The target is a bacterial Hpt domain-containing protein.

Target sequence: MAYDPGTLEAALSAAVGSDLALIAELRRAFMESAERQLDLLSRARCDANWTMAALKLKGLCASFGVNSVMDLADEALESAPGDPVILRRIRDAIALVEGETRD

Starting nanobody, numbered sequentially along its chain: EVQLVESGGGLVQPGGSLTLSCAASGFVDGLDVMAWYRQAPGKKRELVAGISRGGSTSYMDSVKGRFTISRDNAKNSVYLQMNSLRAEDTAVYYCARFTMERADQILEVHWGQGTLVTVSS

Structure prediction before any mutation:
């Protein structure tokens, strides 16, 4: 699955313009929310909680054009709750997005 | 529940002015960035201006010097002062709010219903 570097930065610029403080504030919020939703997904023990966490992560990523994580969240909707393979793939994809914004 | 209510749209002549208002409901203790977008017929929705709780602002190039975004945190409201209006500013203008509560850390985007601005002679 191809990593889409720069997509988050482009989406943030489109969402709040070129002001570096606004971009940084929203980038931090996006990364915090993505990590939180992955944590909720990893702790889900029933279909309802798993589906809600996956849908929220998908919606967040779709809003900012982060297709790599969005697609994996979509795959999680079709996975069994607690699937360790999809959870690891989502974690790795989020980490790649975070590394992109540091470089 | 977060609601956004826009007002202030209308018909105006080229060179005229309008003030758009957006009242938001609900206090947010974390991220709270508000913005105005617009969508003209046949075009993609585009950012016009954005503003943080702390007052940092951003504008698209074509509106710089003509439009001013401001907010009143006590009223949970954001305003767009549009001056020197041109025909190309004709669009439906949408208020947007990017929110994240500290407690749940869920980033959300909320949209208003839109208010029509028509600039014609």
């Amino acid at each position: 699955m191809a990593y889409d570097p720069g997509t988050l930065e482009a989406a943030l610029s489109a969402a709040v313009g070129s002001d570096l403080a606004l971009i940084a504030e929203l980038r931090r919020a996006f990364m915090e929310s993505a990590e939180r939703q992955l944590d909720l997904l990893s702790r889900a023990r029933c279909d309802a909680n798993w589906t809600m966490a996956a849908l929220k992560l998908k919606g967040l990523c779709a809003s900012f054009g982060v297709n790599s994580v969005m697609d994996l969240a979509d795959e999680a909707l079709e996975s069994a709750p607690g699937d360790p393979v999809i959870l690891r793939r989502i974690r790795d994809a989020i980490a790649l997005v975070e590394g992109e914004t540091r470089d | 529940e977060v609601q956004l209510v826009e007002s202030g749209g209308g018909l105006v002549q080229p060179g005229g002015s309008l003030t758009l208002s957006c009242a938001a409901s609900g206090f947010v203790d974390g991220l709270d960035v508000m913005a105005w977008y617009r969508q003209a017929p046949g075009k993609k929705r585009e950012l016009v201006a954005g503003i943080s709780r702390g007052g940092s602002t951003s504008y698209m190039d074509s509106v710089k010097g003509r439009f001013t975004i401001s907010r009143d945190n006590a009223k949970n409201s954001v305003y767009l002062q549009m001056n020197s209006l041109r025909a190309e500013d004709t669009a439906v203008y949408y208020c947007a709010r990017f929110t994240m509560e500290r407690a749940d850390q869920i980033l959300e985007v909320h949209w208003g219903q839109g208010t029509l601005v028509t600039v014609s002679s």

All structures and outcomes here are computed predictions, and none has been confirmed by experiment.

## Candidate 1: D104A/Q105L

In the binder's CDR3 loop, the backbones of Asp104 and Gln105 hydrogen-bond to target Arg36 and Ser33, respectively, and Gln105 also rests against Arg36. What does D104A/Q105L do?

Prediction: The pair is tolerated, and the starting design remains the running best. Leu105 keeps both of glutamine's contacts, suggesting that the side-chain amide is dispensable. Ala104 only grazes target Arg36 and Gln37.

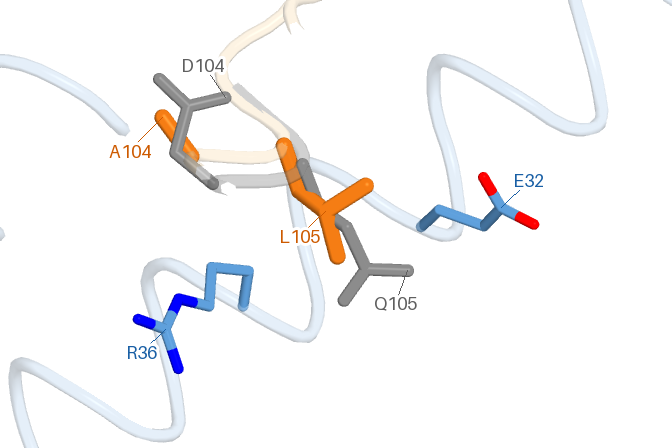
D104A/Q105L beside target Glu32 and Arg36, with old side chains gray, new ones orange and target residues blue. These views use one predicted model apiece and draw its polar contacts as dashes; the text counts only contacts that most of the models share.

## Candidate 2: F98I/Q105T

Binder Phe98, also in CDR3, lies against target Ala15, Leu26 and Phe64. How does F98I/Q105T fare, changing both this ring and the glutamine beside target Arg36?

Prediction: It is severely damaging, leaving no reliable binding pose. Isoleucine may fill the hydrophobic patch less well, though threonine could also be responsible.

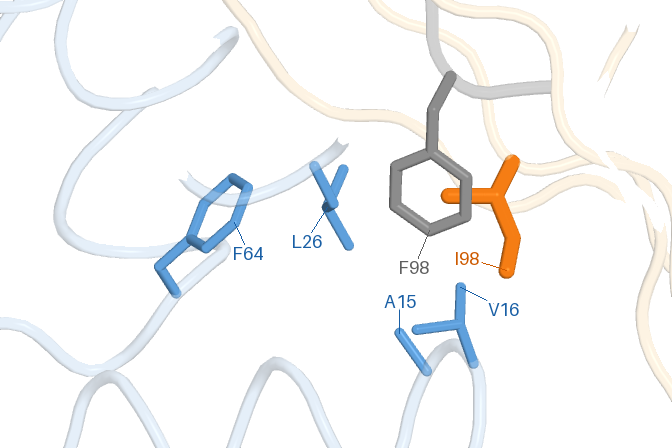
F98I among target Ala15, Val16, Leu26 and Phe64.

## Candidate 3: T99V/Q105L/I106Y

Binder Thr99 has no consistent target contact, Gln105 meets target Ser33 and Arg36, and Ile106 only brushes target Ser33, Gln37 and Lys56. What follows from T99V/Q105L/I106Y?

Prediction: Modelled binding improves, and this becomes the running best. Tyr106 settles against target Gln37, Lys56 and Leu60, hydrogen-bonding to the backbone of the last two. Val99 stays out of steady contact and Leu105 keeps the old contacts. Tyrosine's ring and hydroxyl are thus the likeliest source of the gain, although they are not tested alone.

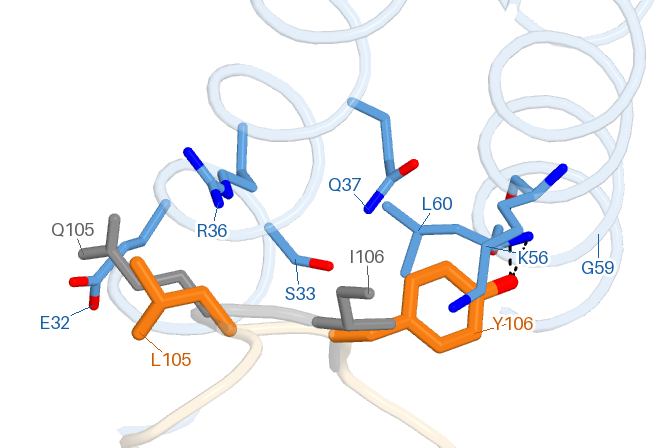
Q105L/I106Y with target Ser33, Arg36, Gln37, Lys56 and Leu60.

## Candidate 4: S58N/L105T/Y106I

Ser58, in the binder's CDR2, hydrogen-bonds to the backbone of target Val16. What if S58N/L105T/Y106I changes it along with the residues lying against target Arg36 and Lys56?

Prediction: Binding is expected to be greatly impaired, and the nanobody cannot be placed with confidence. Losing Tyr106 may contribute, but the starting design docks with isoleucine there, so the other substitutions probably matter too.

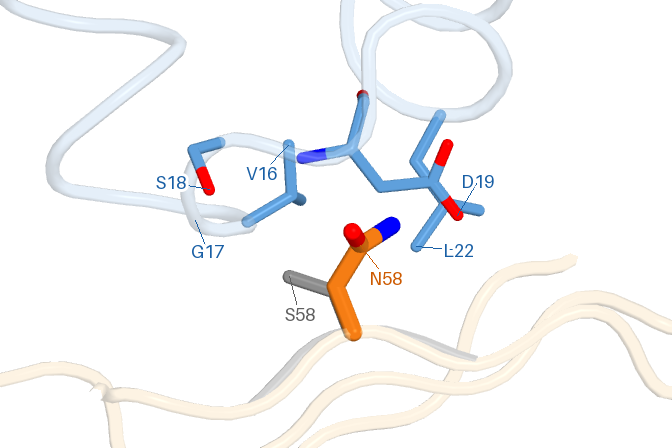
S58N overlaid on the earlier pose, near target Val16, Ser18 and Asp19.

## Candidate 5: M100F/Y106I

In CDR3, Met100 touches target Ala29, while Tyr106 bonds to the target backbone. Where does M100F/Y106I lead?

Prediction: The pair is highly damaging, and no dependable complex emerges. Rigid phenylalanine may fit against the helix less easily than flexible methionine, compounding the loss of tyrosine's hydroxyl.

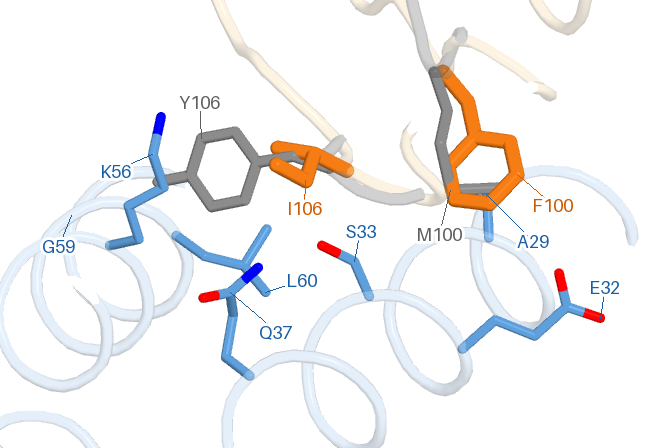
M100F/Y106I near target Ala29, Glu32, Lys56 and Leu60.

## Candidate 6: M100I/Y106I/L107F

Binder Leu107 nestles among target Ala29, Phe30, Leu60 and Phe64, its backbone bonded to Ser33. What happens when M100I/Y106I/L107F replaces it together with the same two CDR3 residues?

Prediction: Computed binding is sharply impaired, with the pose left uncertain. Reshaping three contacting side chains at once may spoil the loop's fit against the target helices.

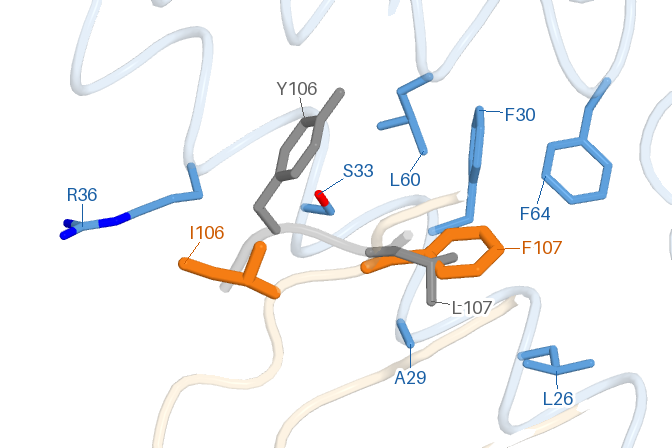
Y106I/L107F with target Ala29, Phe30, Leu60 and Phe64.

## Candidate 7: L31G/S58R/Y106T

Leu31, in CDR1, contacts target Glu25 and Leu26, while binder Ser58 and Tyr106 both bond to target backbone. How does the interface respond to L31G/S58R/Y106T?

Prediction: The combination is very damaging and yields no trustworthy pose. Glycine and threonine offer less packing surface, and arginine adds bulk and charge. Any of these could be the cause.

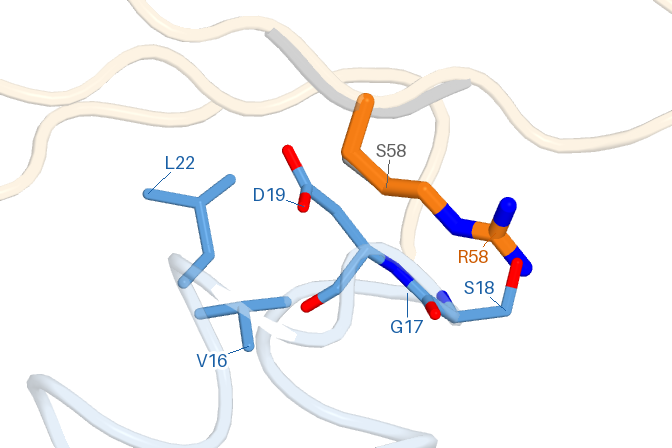
S58R superimposed on the earlier pose, beside target Val16, Asp19 and Leu22.

## Candidate 8: V33H/Y106W

Val33, in CDR1, sits against target Leu22 and Leu26, and binder Tyr106 against target Gln37, Lys56 and Leu60. What do the larger side chains of V33H/Y106W bring?

Prediction: They strongly impair modelled binding, and the placement is unresolved. Histidine may be too polar for the two leucines, and tryptophan, though aromatic, cannot reproduce tyrosine's hydrogen-bond geometry.

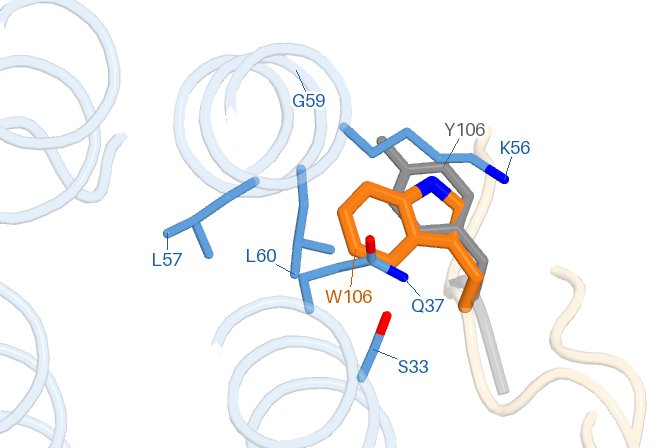
Y106W laid onto the earlier pose, near target Gln37, Lys56 and Leu60.

## Candidate 9: S52G/S58Y

In CDR2, Ser52 skims target Leu22 and Glu25, and Ser58 bonds to the backbone of target Val16. What comes of S52G/S58Y?

Prediction: The pair is advantageous and joins the running best. The pose shifts, with Tyr58 lying against target Ala15 and Ile23 and Gly52 just brushing Leu22. Binder Leu47 loses its contact with Ala15. New hydrophobic packing may outweigh the lost hydrogen bond, or glycine may let the loop adjust.

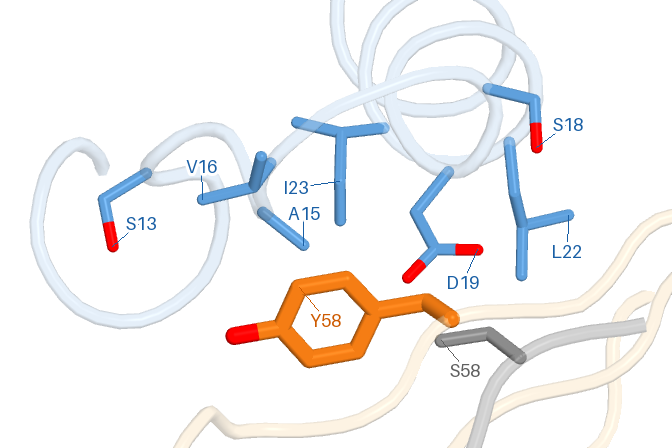
S58Y among target Ala15, Val16, Asp19 and Ile23.

## Candidate 10: G50Y/Y58S

Gly50, in CDR2, scarcely reaches target Leu22, while binder Tyr58 covers target Ala15 and Ile23. What if G50Y/Y58S relocates the tyrosine?

Prediction: Binding is expected to improve, making this the running best. In another shifted pose, Tyr50 presses against target Asp19 and Leu22, and both Tyr50 and Ser58 hydrogen-bond to Asp19. Framework Tyr37 and CDR3 Phe98 gain contacts with target Val16, while binder Val33 leaves its two leucines. Two hydroxyls suit a carboxylate, which plausibly explains the gain.

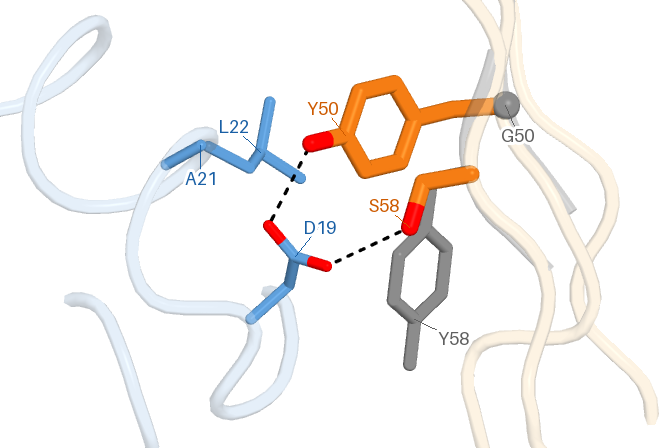
G50Y/Y58S beside target Asp19, Ala21 and Leu22, with the old binder laid onto the new pose.

## Candidate 11: Y106I/L107F

Binder Tyr106 bonds to the backbone of target Lys56 and Leu60, and Leu107 occupies the patch around target Phe30 and Phe64. How does Y106I/L107F perform?

Prediction: It is heavily damaging. Phe107 keeps leucine's contacts and adds target Leu26, but Ile106 retains only packing against Lys56. Extra hydrophobic contact next door apparently cannot replace what tyrosine supplies.

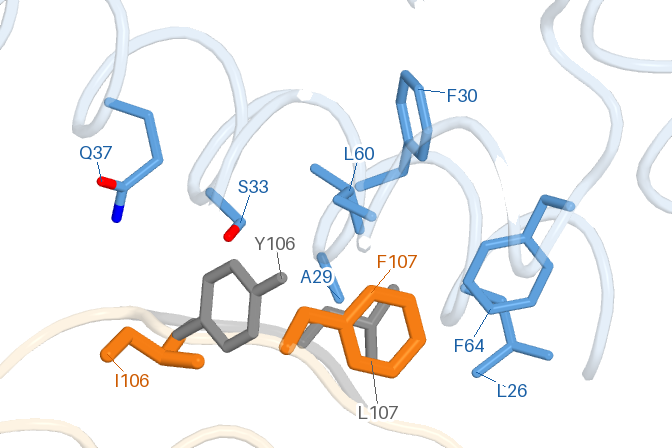
Y106I/L107F with target Leu26, Phe30, Gln37, Leu60 and Phe64.

## Candidate 12: L31M/Y106F

Binder Leu31 now rests only on target Glu25. What happens when L31M/Y106F replaces it and removes the hydroxyl from backbone-bonding Tyr106?

Prediction: Modelled binding is badly impaired. Met31 adds contacts with target Leu26 and Ala29, and Phe106 still lies against Gln37, Lys56 and Leu60, but both hydrogen bonds disappear. This points to the hydroxyl as important, although a cost from methionine cannot be excluded.

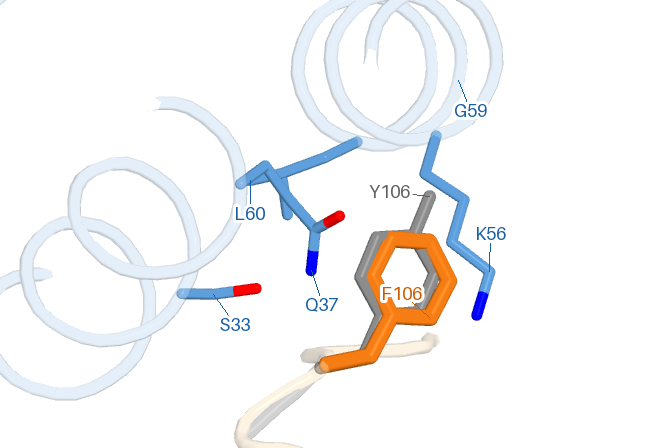
Y106F beside target Gln37, Lys56 and Leu60.

## Candidate 13: Y106S/V109N

Val109, late in CDR3, touches target Phe64. What does Y106S/V109N do by placing small polar residues there and at the tyrosine site beside target Lys56?

Prediction: The effect is strongly damaging. Ser106 merely grazes target Ser33, and Asn109 hardly meets Phe64. Serine's hydroxyl probably falls short of the backbone that tyrosine reaches, and asparagine is a poorer partner for a nonpolar ring.

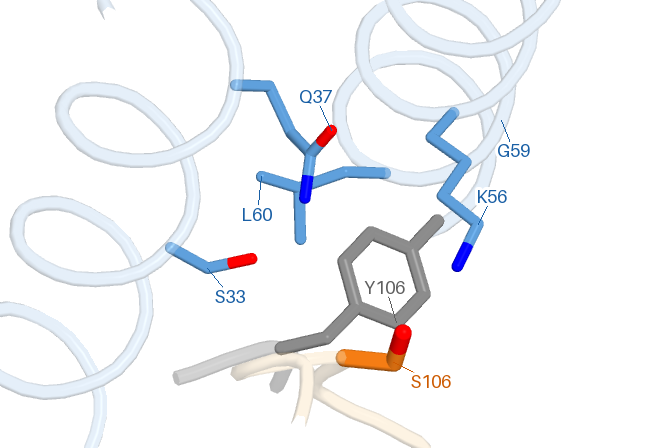
Y106S with target Ser33, Lys56 and Leu60.

## Candidate 14: L31A/Y50R

Binder Leu31 contacts target Glu25, and Tyr50 engages target Asp19 and Leu22. What is the effect of L31A/Y50R?

Prediction: It greatly impairs computed binding, leaving no credible pose. Arginine could in principle pair with Asp19, but may lack the shape to cover Leu22 as well. Shortening Leu31 may add to the loss.

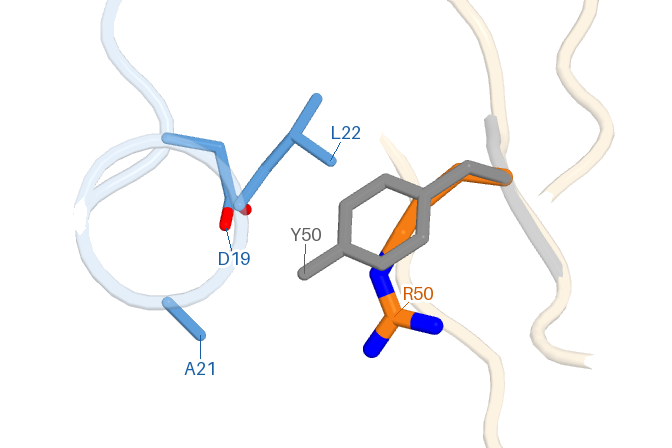
Y50R overlaid on the earlier pose, near target Asp19, Ala21 and Leu22.

## Candidate 15: Y50G/E101D

Glu101, in CDR3, makes no lasting target contact, whereas binder Tyr50 bonds to target Asp19. How does Y50G/E101D turn out?

Prediction: The pair is severely damaging. Gly50 has only a faint contact with target Leu22, binder Ser58 loses its bond to Asp19, and binder Tyr37 switches its bond from target Val16 to Ala15. Asp101 still has no steady contact, so the missing tyrosine is the likelier cause.

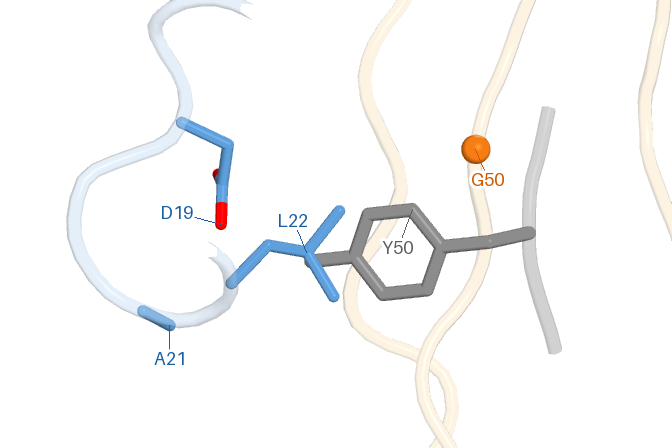
Y50G beside target Asp19, Ala21 and Leu22.

## Candidate 16: L31E/D104G

Binder Leu31 lies against target Glu25, while Asp104 lightly touches target Arg36. What results from L31E/D104G?

Prediction: Binding is expected to be deeply impaired, with no convincing arrangement of the two proteins. Glu31 may repel Glu25, and glycine may loosen CDR3, but there are no reliable contacts to check either idea against.

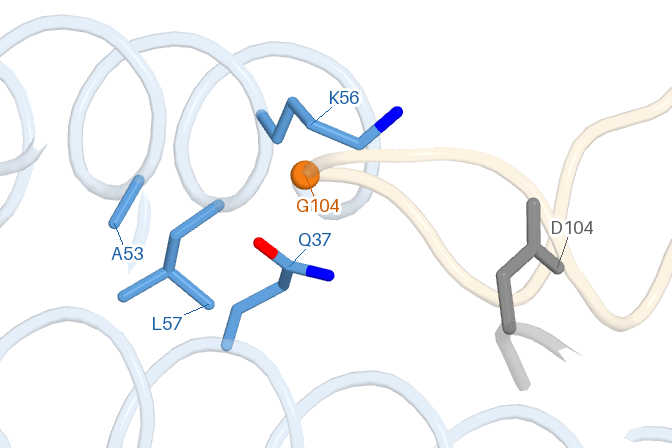
D104G superimposed on the earlier pose, with target Gln37, Ala53, Lys56 and Leu57.

## Candidate 17: L105K/Y106I

Binder Leu105 leans on target Arg36, and Tyr106 spans target Gln37, Lys56 and Leu60. What about L105K/Y106I?

Prediction: It is highly damaging. Lys105 keeps the backbone bond to target Ser33 but stops packing against Arg36, perhaps through charge repulsion. Ile106 touches only Lys56, and its missing hydrogen bonds probably contribute.

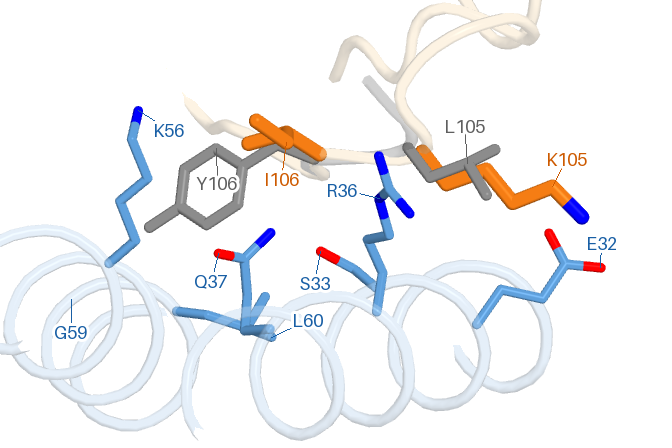
L105K/Y106I near target Ser33, Arg36, Lys56 and Leu60.

## Candidate 18: Y50V/Y106A

Binder Tyr50 and Tyr106 hydrogen-bond to separate parts of the target, at Asp19 and around Lys56. How does the design respond to Y50V/Y106A?

Prediction: Modelled binding is drastically impaired. Val50 contacts target Val16 and Leu22, but both bonds to Asp19 vanish, and Ala106 only skims target Ser33. Small nonpolar residues seem unable to replace tyrosine's combination of reach and hydrogen bonding.

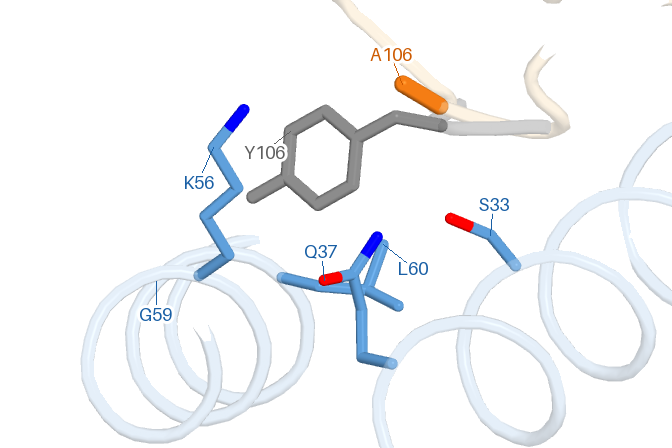
Y106A with target Ser33, Gln37, Lys56 and Leu60.

## Candidate 19: L31Y/L107I/V109Y

Binder Leu31 meets target Glu25, while Leu107 and Val109 share target Phe64. Where does L31Y/L107I/V109Y leave the design?

Prediction: The trio is very damaging, and the binder's position becomes uncertain. Two added rings may crowd the interface, or isoleucine's branching may fit poorly where leucine sat.

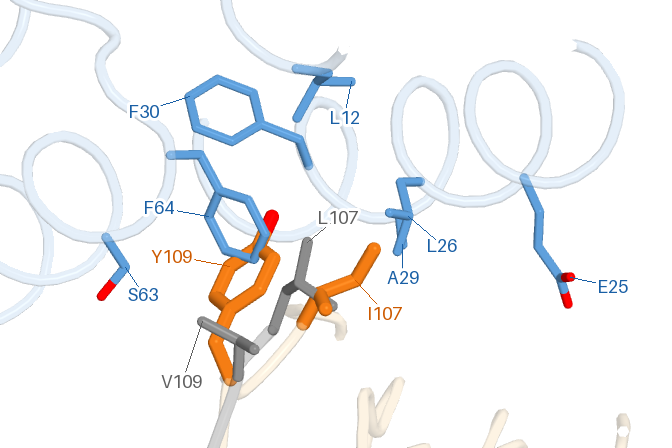
L107I/V109Y laid onto the earlier pose, among target Leu26, Phe30, Ser63 and Phe64.

## The resulting design

Candidate 10 is the overall best. It carries G50Y/S52G/T99V/Q105L/I106Y, has a confidently modelled interface, and is predicted to bind far better than the starting nanobody.

Final sequence: EVQLVESGGGLVQPGGSLTLSCAASGFVDGLDVMAWYRQAPGKKRELVAYIGRGGSTSYMDSVKGRFTISRDNAKNSVYLQMNSLRAEDTAVYYCARFVMERADLYLEVHWGQGTLVTVSS

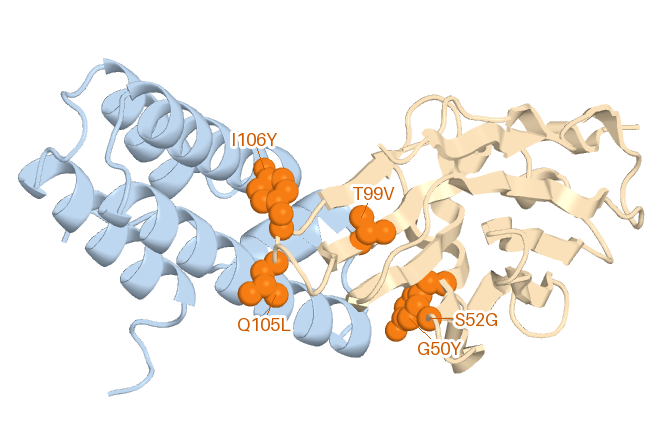
The whole final complex, with the target pale blue, the binder pale orange and side chains that differ from the start as orange spheres.

## What this target wants

The predictions favor two binder tyrosines that both pack and hydrogen-bond. Tyr106 reaches the backbone of target Lys56 and Leu60, while Tyr50 covers target Leu22 and shares Asp19 with binder Ser58. Every candidate that removes either tyrosine is predicted to be much worse, though each also carries another substitution.

Elsewhere, the favored binder keeps hydrophobic side chains. Phe98, Leu107 and Val109 gather around target Phe64, Met100 lies on target Ala29, and Leu31 on target Glu25. Framework Tyr37 holds target Val16. Binder position 105 bonds through its backbone and accepts glutamine or leucine.

The predictions argue against replacing either Tyr50 or Tyr106, even with another aromatic at 106. More tentatively, since the substitutions come in groups, they disfavor reshaping the hydrophobic cluster, placing a negative charge beside target Glu25, or placing a positive one beside target Arg36.